Student: The target is eukaryotic translation initiation factor 4C, with this sequence: MPKNKGKGGKNRRRGKNENESEKRELVFKEDGQEYAQVIKMLGNGRLEAMCFDGTKRLCHIRGKLRKKVWINTSDIILVGLRDYQDNKADVILKYNADEARSLKAYGELPEHDETVTLGDED

The starting minibinder is: QSPLERAREIRRAQDYLNYLYRQLIKEVKARGLSEEARREVARYRYYQKLLNEYHRQALQEAMRSQ

This is the structural model for those sequences.
Amino acid sequence: MPKNKGKGGKNRRRGKNENESEKRELVFKEDGQEYAQVIKMLGNGRLEAMCFDGTKRLCHIRGKLRKKVWINTSDIILVGLRDYQDNKADVILKYNADEARSLKAYGELPEHDETVTLGDED
Amino acid sequence: QSPLERAREIRRAQDYLNYLYRQLIKEVKARGLSEEARREVARYRYYQKLLNEYHRQALQEAMRSQ
Repeated sequence: MPKNKGKGGKNRRRGKNENESEKRELVFKEDGQEYAQVIKMLGNGRLEAMCFDGTKRLCHIRGKLRKKVWINTSDIILVGLRDYQDNKADVILKYNADEARSLKAYGELPEHDETVTLGDED
Repeated sequence: QSPLERAREIRRAQDYLNYLYRQLIKEVKARGLSEEARREVARYRYYQKLLNEYHRQALQEAMRSQ
């Protein structure tokens, strides 16, 4: 781990050891969770996402997460589902591009963007 | 069988089990929670937890093999 490769910064480039760093462990979905792709941002901490189970859901972004990450259309996210409110979910985290690629390599996400097969909207 | 192949097989089983679970929950919403339905819900939840652990273990092994 070369320490002085970042010629632009000393040790203030970004928060070291912060839990929002780019070197976190890859999180896989569990029961009651689903991967999703953001369709559109709705404002007021809400977004619409196509979940990989084929269900479009209204997702809520908790204020703590909203302060940590910027979520945009087409981002891949993990959401928590509810058994009795199938049309709603809560955003757990946002995957970066490397993480989404890894999920595809492990067979967790489809290689051909299955969530957009019905529409080429994004 | 490689760990990656095992993880994929387990994921397929999880997806099917979760599909069946969603059908049961729809039935419960329509007809109420009978004693039989309560036992079935518990059985699905048990196997869901078991498969989650097996899947997690297979993925962890696959990640170490990378």

All the structures and binding outcomes we discuss are computed, and none is measured in an assay.

Would the binder swaps R11P and K49R tighten or loosen the grip on the target?

Tutor: Loosen it, by prediction. Binder R11, in helix 1, lies against target K29 and forms a salt bridge with target E108, while binder K49, in helix 2, only grazes target D31. This candidate has no reliable bound model, but proline removes the charge and may also distort the helix.

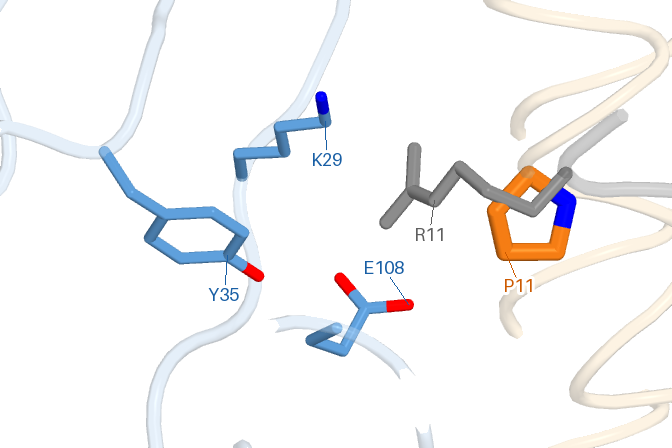
R11P is overlaid on the earlier pose, with the old side chain gray, the new one orange and target K29, Y35 and E108 blue. Only one of the repeated predictions is pictured each time, with dashes for its possible hydrogen bonds; the text follows the consensus of the predictions, so the two can differ.

Student: True or false: R8F with R11Y makes a weaker binder.

Tutor: True, it is predicted to be weaker. Binder R8, in helix 1, only skims target A105, Y106 and G107. The new rings cannot be placed with confidence, though tyrosine lacks the charge to replace R11's salt bridge.

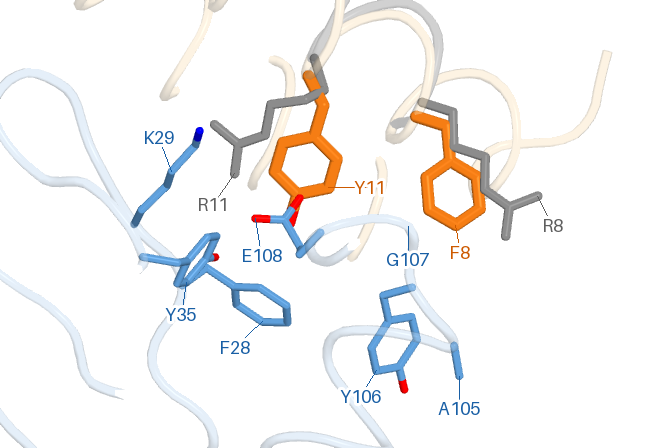
R8F and R11Y are overlaid on the earlier pose near target K29, Y106, G107 and E108.

Student: Does R8I with N52R reduce binding to the target?

Tutor: No, it greatly increases predicted binding, and this candidate becomes the baseline. Binder I8 settles against target G107, where the absence of a side chain may let it approach closely. In helix 2, N52's hydrogen bond to target D31 becomes a salt bridge from R52, pairing opposite charges. Either swap, or both, could supply the gain.

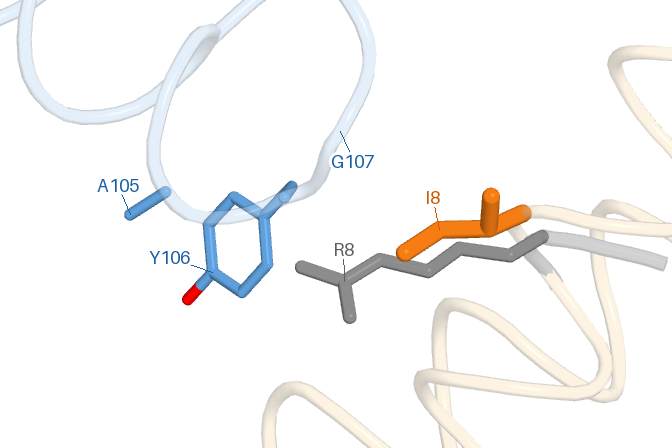
R8I is shown beside target A105, Y106 and G107.

Student: Would D15E with L59F tighten or loosen that baseline's grip?

Tutor: Loosen it sharply, the predictions say. In helix 1, binder D15 forms a salt bridge with target K29. In helix 2, L59 rests on the rings of target F28 and Y106. Both swaps keep the general chemistry but add size, so fit may be the problem, though no dependable pose shows it.

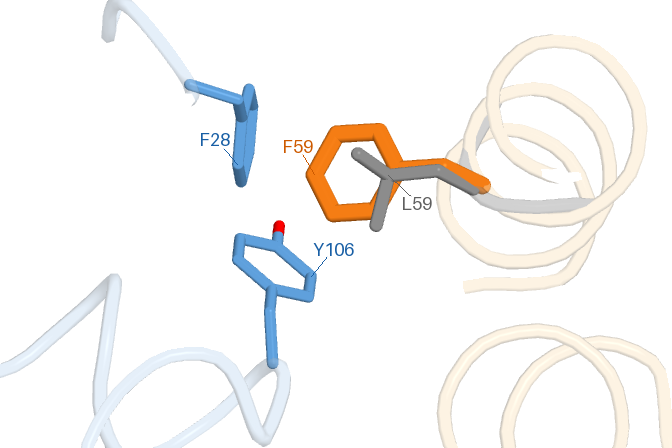
L59F is superimposed on the earlier pose beside target F28 and Y106.

Student: True or false: I8L with Q14V weakens binding.

Tutor: True, computed binding is much weaker. Binder I8 sits against target G107, and Q14, also in helix 1, brushes target D31. The new contacts are uncertain. Leucine's different branching may fit less well, or valine may unsettle the helix.

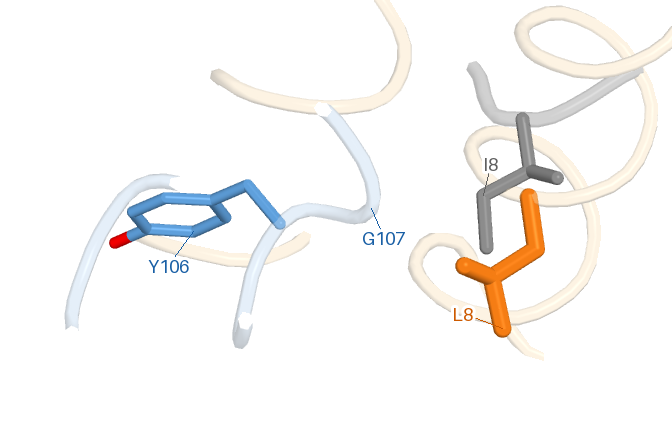
I8L is shown with target Y106 and G107.

Student: Does L4M with R52Y reduce binding?

Tutor: Yes, predicted binding falls steeply. Binder L4, early in helix 1, leans on target Y106, and binder R52 pairs with target D31. No trustworthy complex emerges. Tyrosine cannot keep that charge pair, but the more flexible methionine may contribute too.

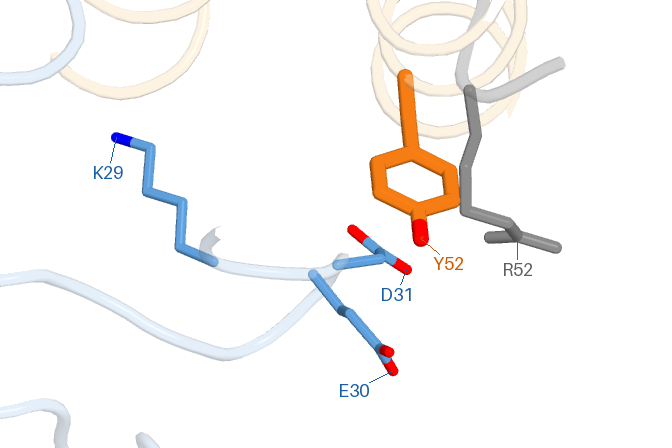
R52Y is shown with target K29, E30 and D31.

Student: Would L4I with R52N tighten or loosen the grip?

Tutor: Loosen it, in the model. Binder I4 only grazes target A105 and Y106, where leucine lies snugly against the tyrosine. Binder N52 returns to a hydrogen bond with target D31 in place of the salt bridge. Both contacts look lighter, which plausibly explains the decline.

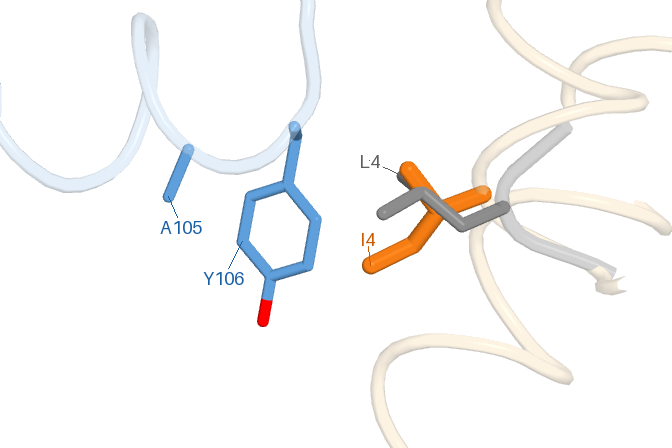
L4I is shown next to target A105 and Y106.

Student: True or false: R52A with M63V makes a weaker binder.

Tutor: True, it is expected to be far weaker. Binder A52 makes no lasting contact, and V63, late in helix 2, keeps target Y106 but loses methionine's contact with target F28. Over in helix 1, binder N18 loses its hydrogen bond to target D31, and binder K26 its packing and salt bridge with target D86. That suggests the disturbance spreads across the interface.

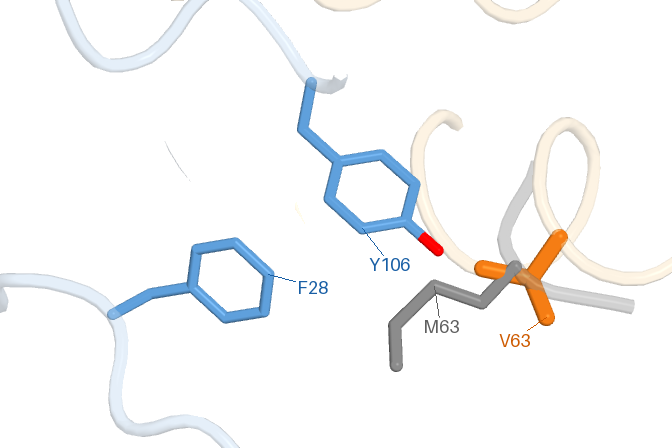
M63V is shown with target F28 and Y106.

Student: Does R11V with R22F reduce binding?

Tutor: Yes, it greatly reduces modelled binding. In the baseline, binder R11 pairs with target E108 and hydrogen bonds to the backbone of target K29. Farther along helix 1, R22 lies on target L81 and pairs with target D86. The candidate's placement is unresolved, but neither hydrophobic replacement can supply those polar links.

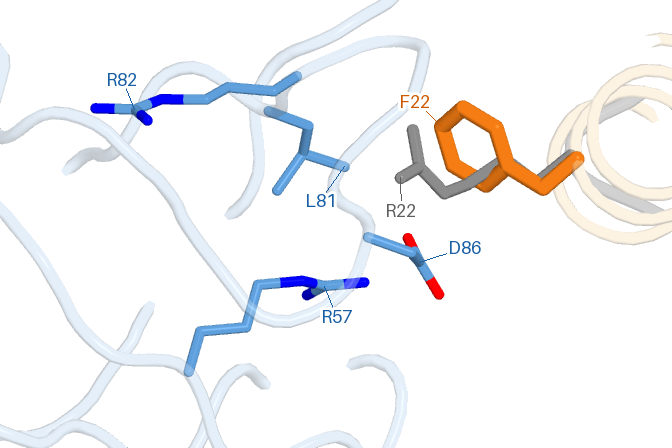
R22F is overlaid on the earlier pose near target R57, L81, R82 and D86.

Student: Would R52N with H55F tighten or loosen the grip?

Tutor: Loosen it a great deal, by prediction. Binder H55, in helix 2, hydrogen bonds to target E108, which phenylalanine's ring cannot do. The charge facing target D31 also goes. Without a reliable pose, blaming these two losses remains an inference.

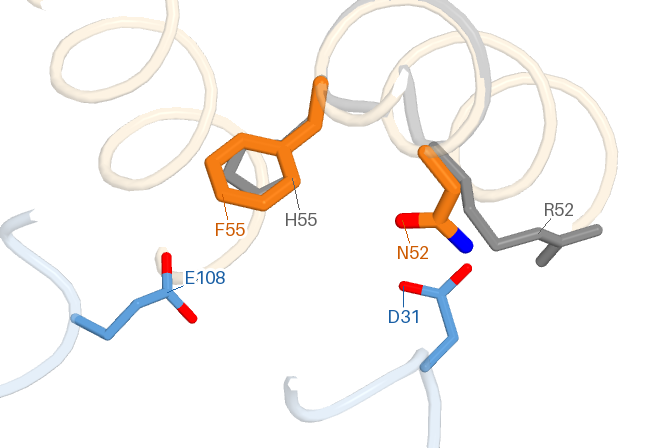
R52N and H55F are superimposed on the earlier pose beside target D31 and E108.

Student: True or false: L4Q with K26E weakens binding.

Tutor: True, predicted binding is far weaker. Binder L4 offers target Y106 a hydrophobic surface, and binder K26 offers target D86 a positive charge. Polar glutamine may suit the ring poorly, and glutamate could repel the aspartate, although their actual placement is uncertain.

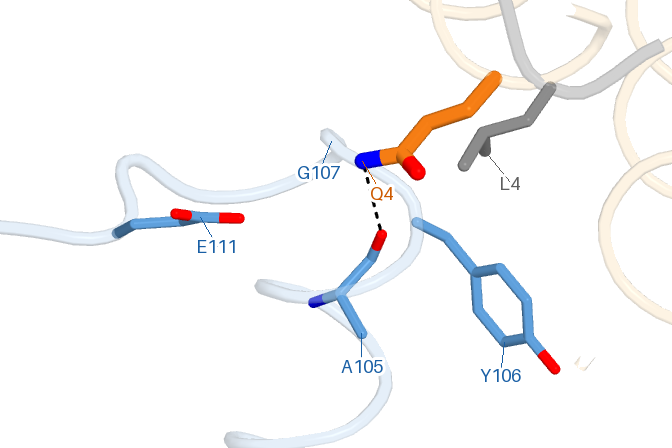
L4Q is shown with target A105, Y106, G107 and E111.

Student: Does R52N with H55Y reduce binding?

Tutor: Yes, computed binding drops heavily, with no convincing bound arrangement. Tyrosine can donate a hydrogen bond, but may be too long to replace binder H55 beside target E108. Both candidates that change H55 also carry R52N, so histidine's own contribution is not isolated.

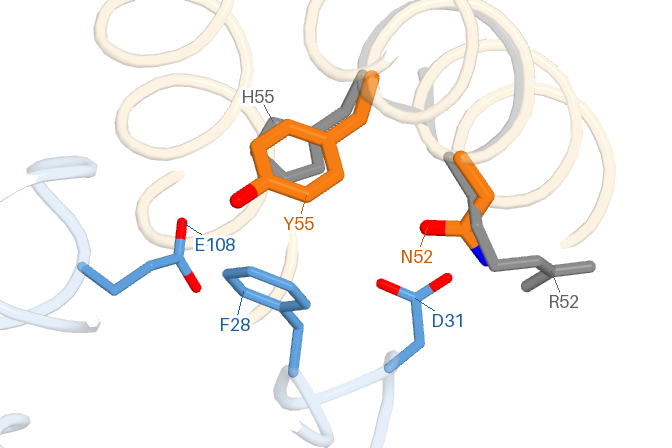
R52N and H55Y are overlaid on the earlier pose near target F28, D31 and E108.

Student: Would R22Y with I25H tighten or loosen the grip?

Tutor: Loosen it severely, in the model. In helix 1, binder H25 still rests on target Y84, as isoleucine does. Binder Y22, however, only skims target Y84 and Q85, giving up arginine's contacts with target L81 and D86. The links from binder N18 to target D31 and from binder K26 to target D86 vanish too. Any relief from removing a positive charge near target R57 seems outweighed.

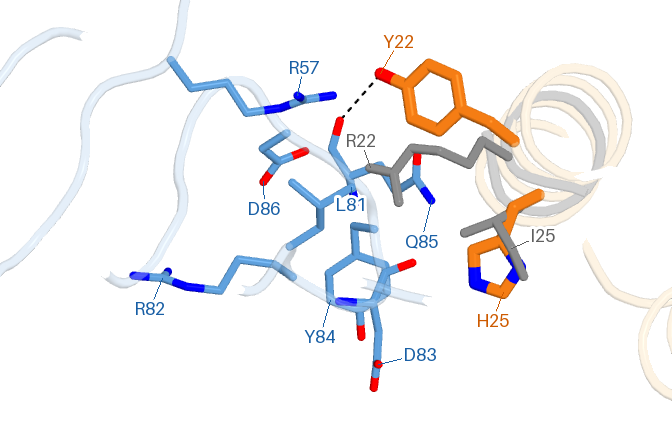
R22Y and I25H are shown with target R57, L81, Y84, Q85 and D86.

Student: True or false: L17I with E53H makes a weaker binder.

Tutor: False, it is predicted to be stronger, and both swaps join the baseline. Binder positions 17, in helix 1, and 53, in helix 2, make no persistent contact with the target before or after, so the contacts do not explain the gain.

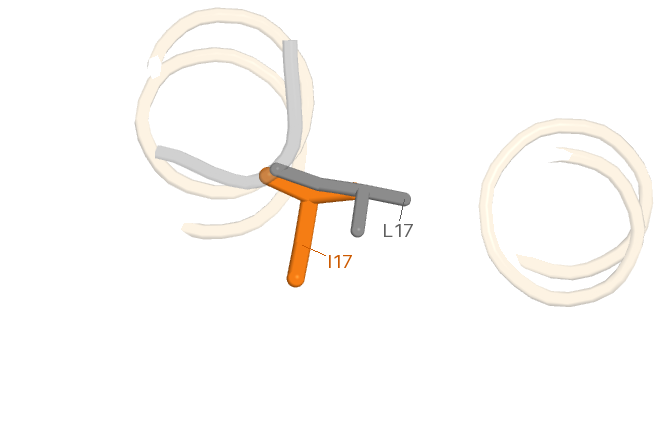
L17I is shown with no target residue close enough to draw.

Student: Does R22M with L59N reduce binding?

Tutor: Yes, expected binding falls a long way, and the pose is unsettled. At binder position 22, methionine might still touch target L81 but cannot form a salt bridge with target D86. At 59, polar asparagine probably suits the rings of target F28 and Y106 less well than leucine.

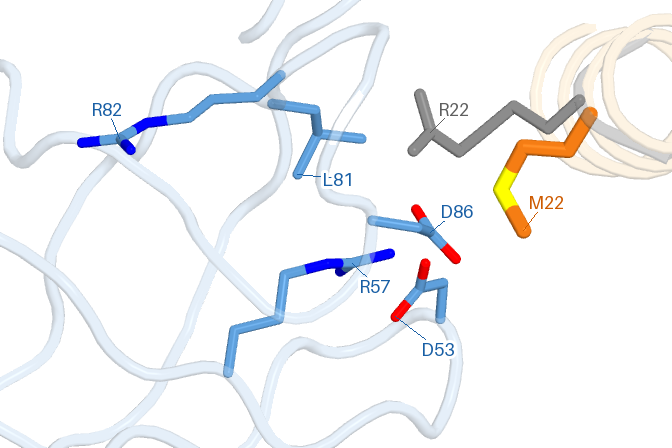
R22M is superimposed on the earlier pose near target R57, L81, R82 and D86.

Student: Would R11Q with R56Y tighten or loosen the grip?

Tutor: Loosen it greatly, the predictions say. In this baseline, binder R11 forms a salt bridge with target E108, and R56, in helix 2, forms one with target E30. No firm pose reveals the new contacts, but both replacements are neutral, so lost charge pairing is a likely cause.

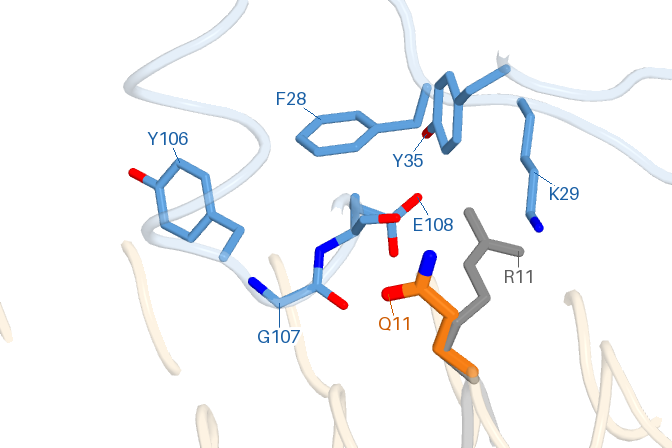
R11Q is overlaid on the earlier pose near target F28, K29, Y35 and E108.

Student: True or false: Y19F with L33E weakens binding.

Tutor: False, modelled binding is stronger, and this candidate becomes the baseline. Binder position 19, in helix 1, loses a hydroxyl, and position 33, in the loop, gains a charge. Neither steadily touches the target in either design. An effect on the binder's own fold is possible, but the contacts leave it unexplained.

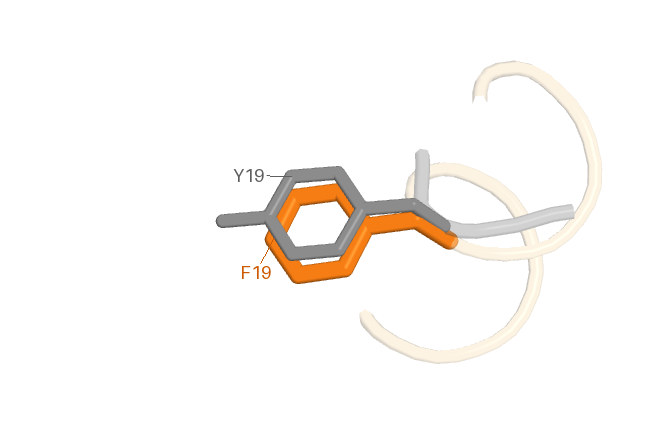
Y19F is shown without target residues, as none lies near enough.

Student: Does R11M with R56A reduce binding?

Tutor: Yes, predicted binding is much reduced. Binder R56 has no stable target contact in this baseline, which points toward R11M without proving it. The new arrangement is uncertain, but methionine, for all its length, cannot reproduce arginine's bonds to target E108 and the backbone of target K29.

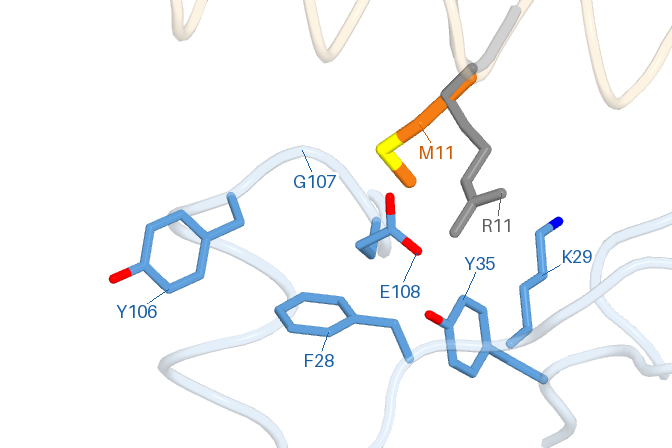
R11M is superimposed on the earlier pose near target F28, K29, Y35 and E108.

Student: Which design comes out best overall?

Tutor: The one carrying R8I, L17I, Y19F, L33E, N52R and E53H. It has a confidently modelled interface and is predicted to bind far better than the start. Its sequence is: QSPLERAIEIRRAQDYINFLYRQLIKEVKARGESEEARREVARYRYYQKLLRHYHRQALQEAMRSQ

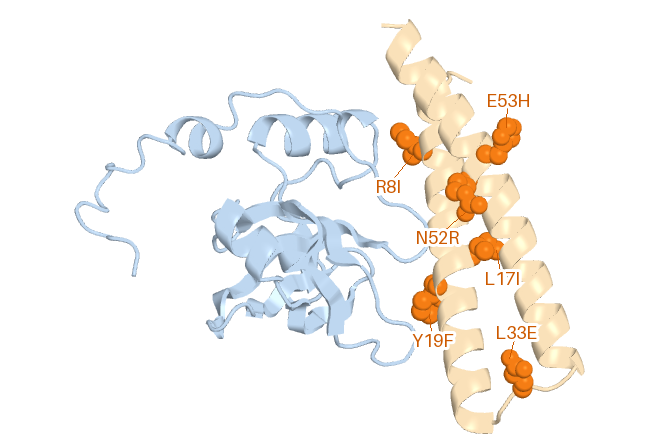
The whole final complex shows the target in pale blue, the binder in pale orange and the side chains that differ from the start as orange spheres.

Student: What does this target want from a binder?

Tutor: The predictions favor positive side chains facing its acidic loop residues: binder R11 at target E108, R52 at target D31, and R22 and K26 at target D86. Binder H55 and N18 add hydrogen bonds to target E108 and D31 respectively, and binder D15 pairs with target K29. The binder's own K29 lies against target Y84, and its Q48 against target D31.

They also favor hydrophobic, nonaromatic side chains around the target's F28 and Y106: binder L59 and M63 on both rings, L4 on target Y106, and I8 on neighboring G107.

They argue against removing or reversing those positive charges, putting proline in helix 1, or making the hydrophobic contacts polar, bulkier or differently branched. Because the swaps come in pairs, this overall pattern is better supported than the verdict on any single residue.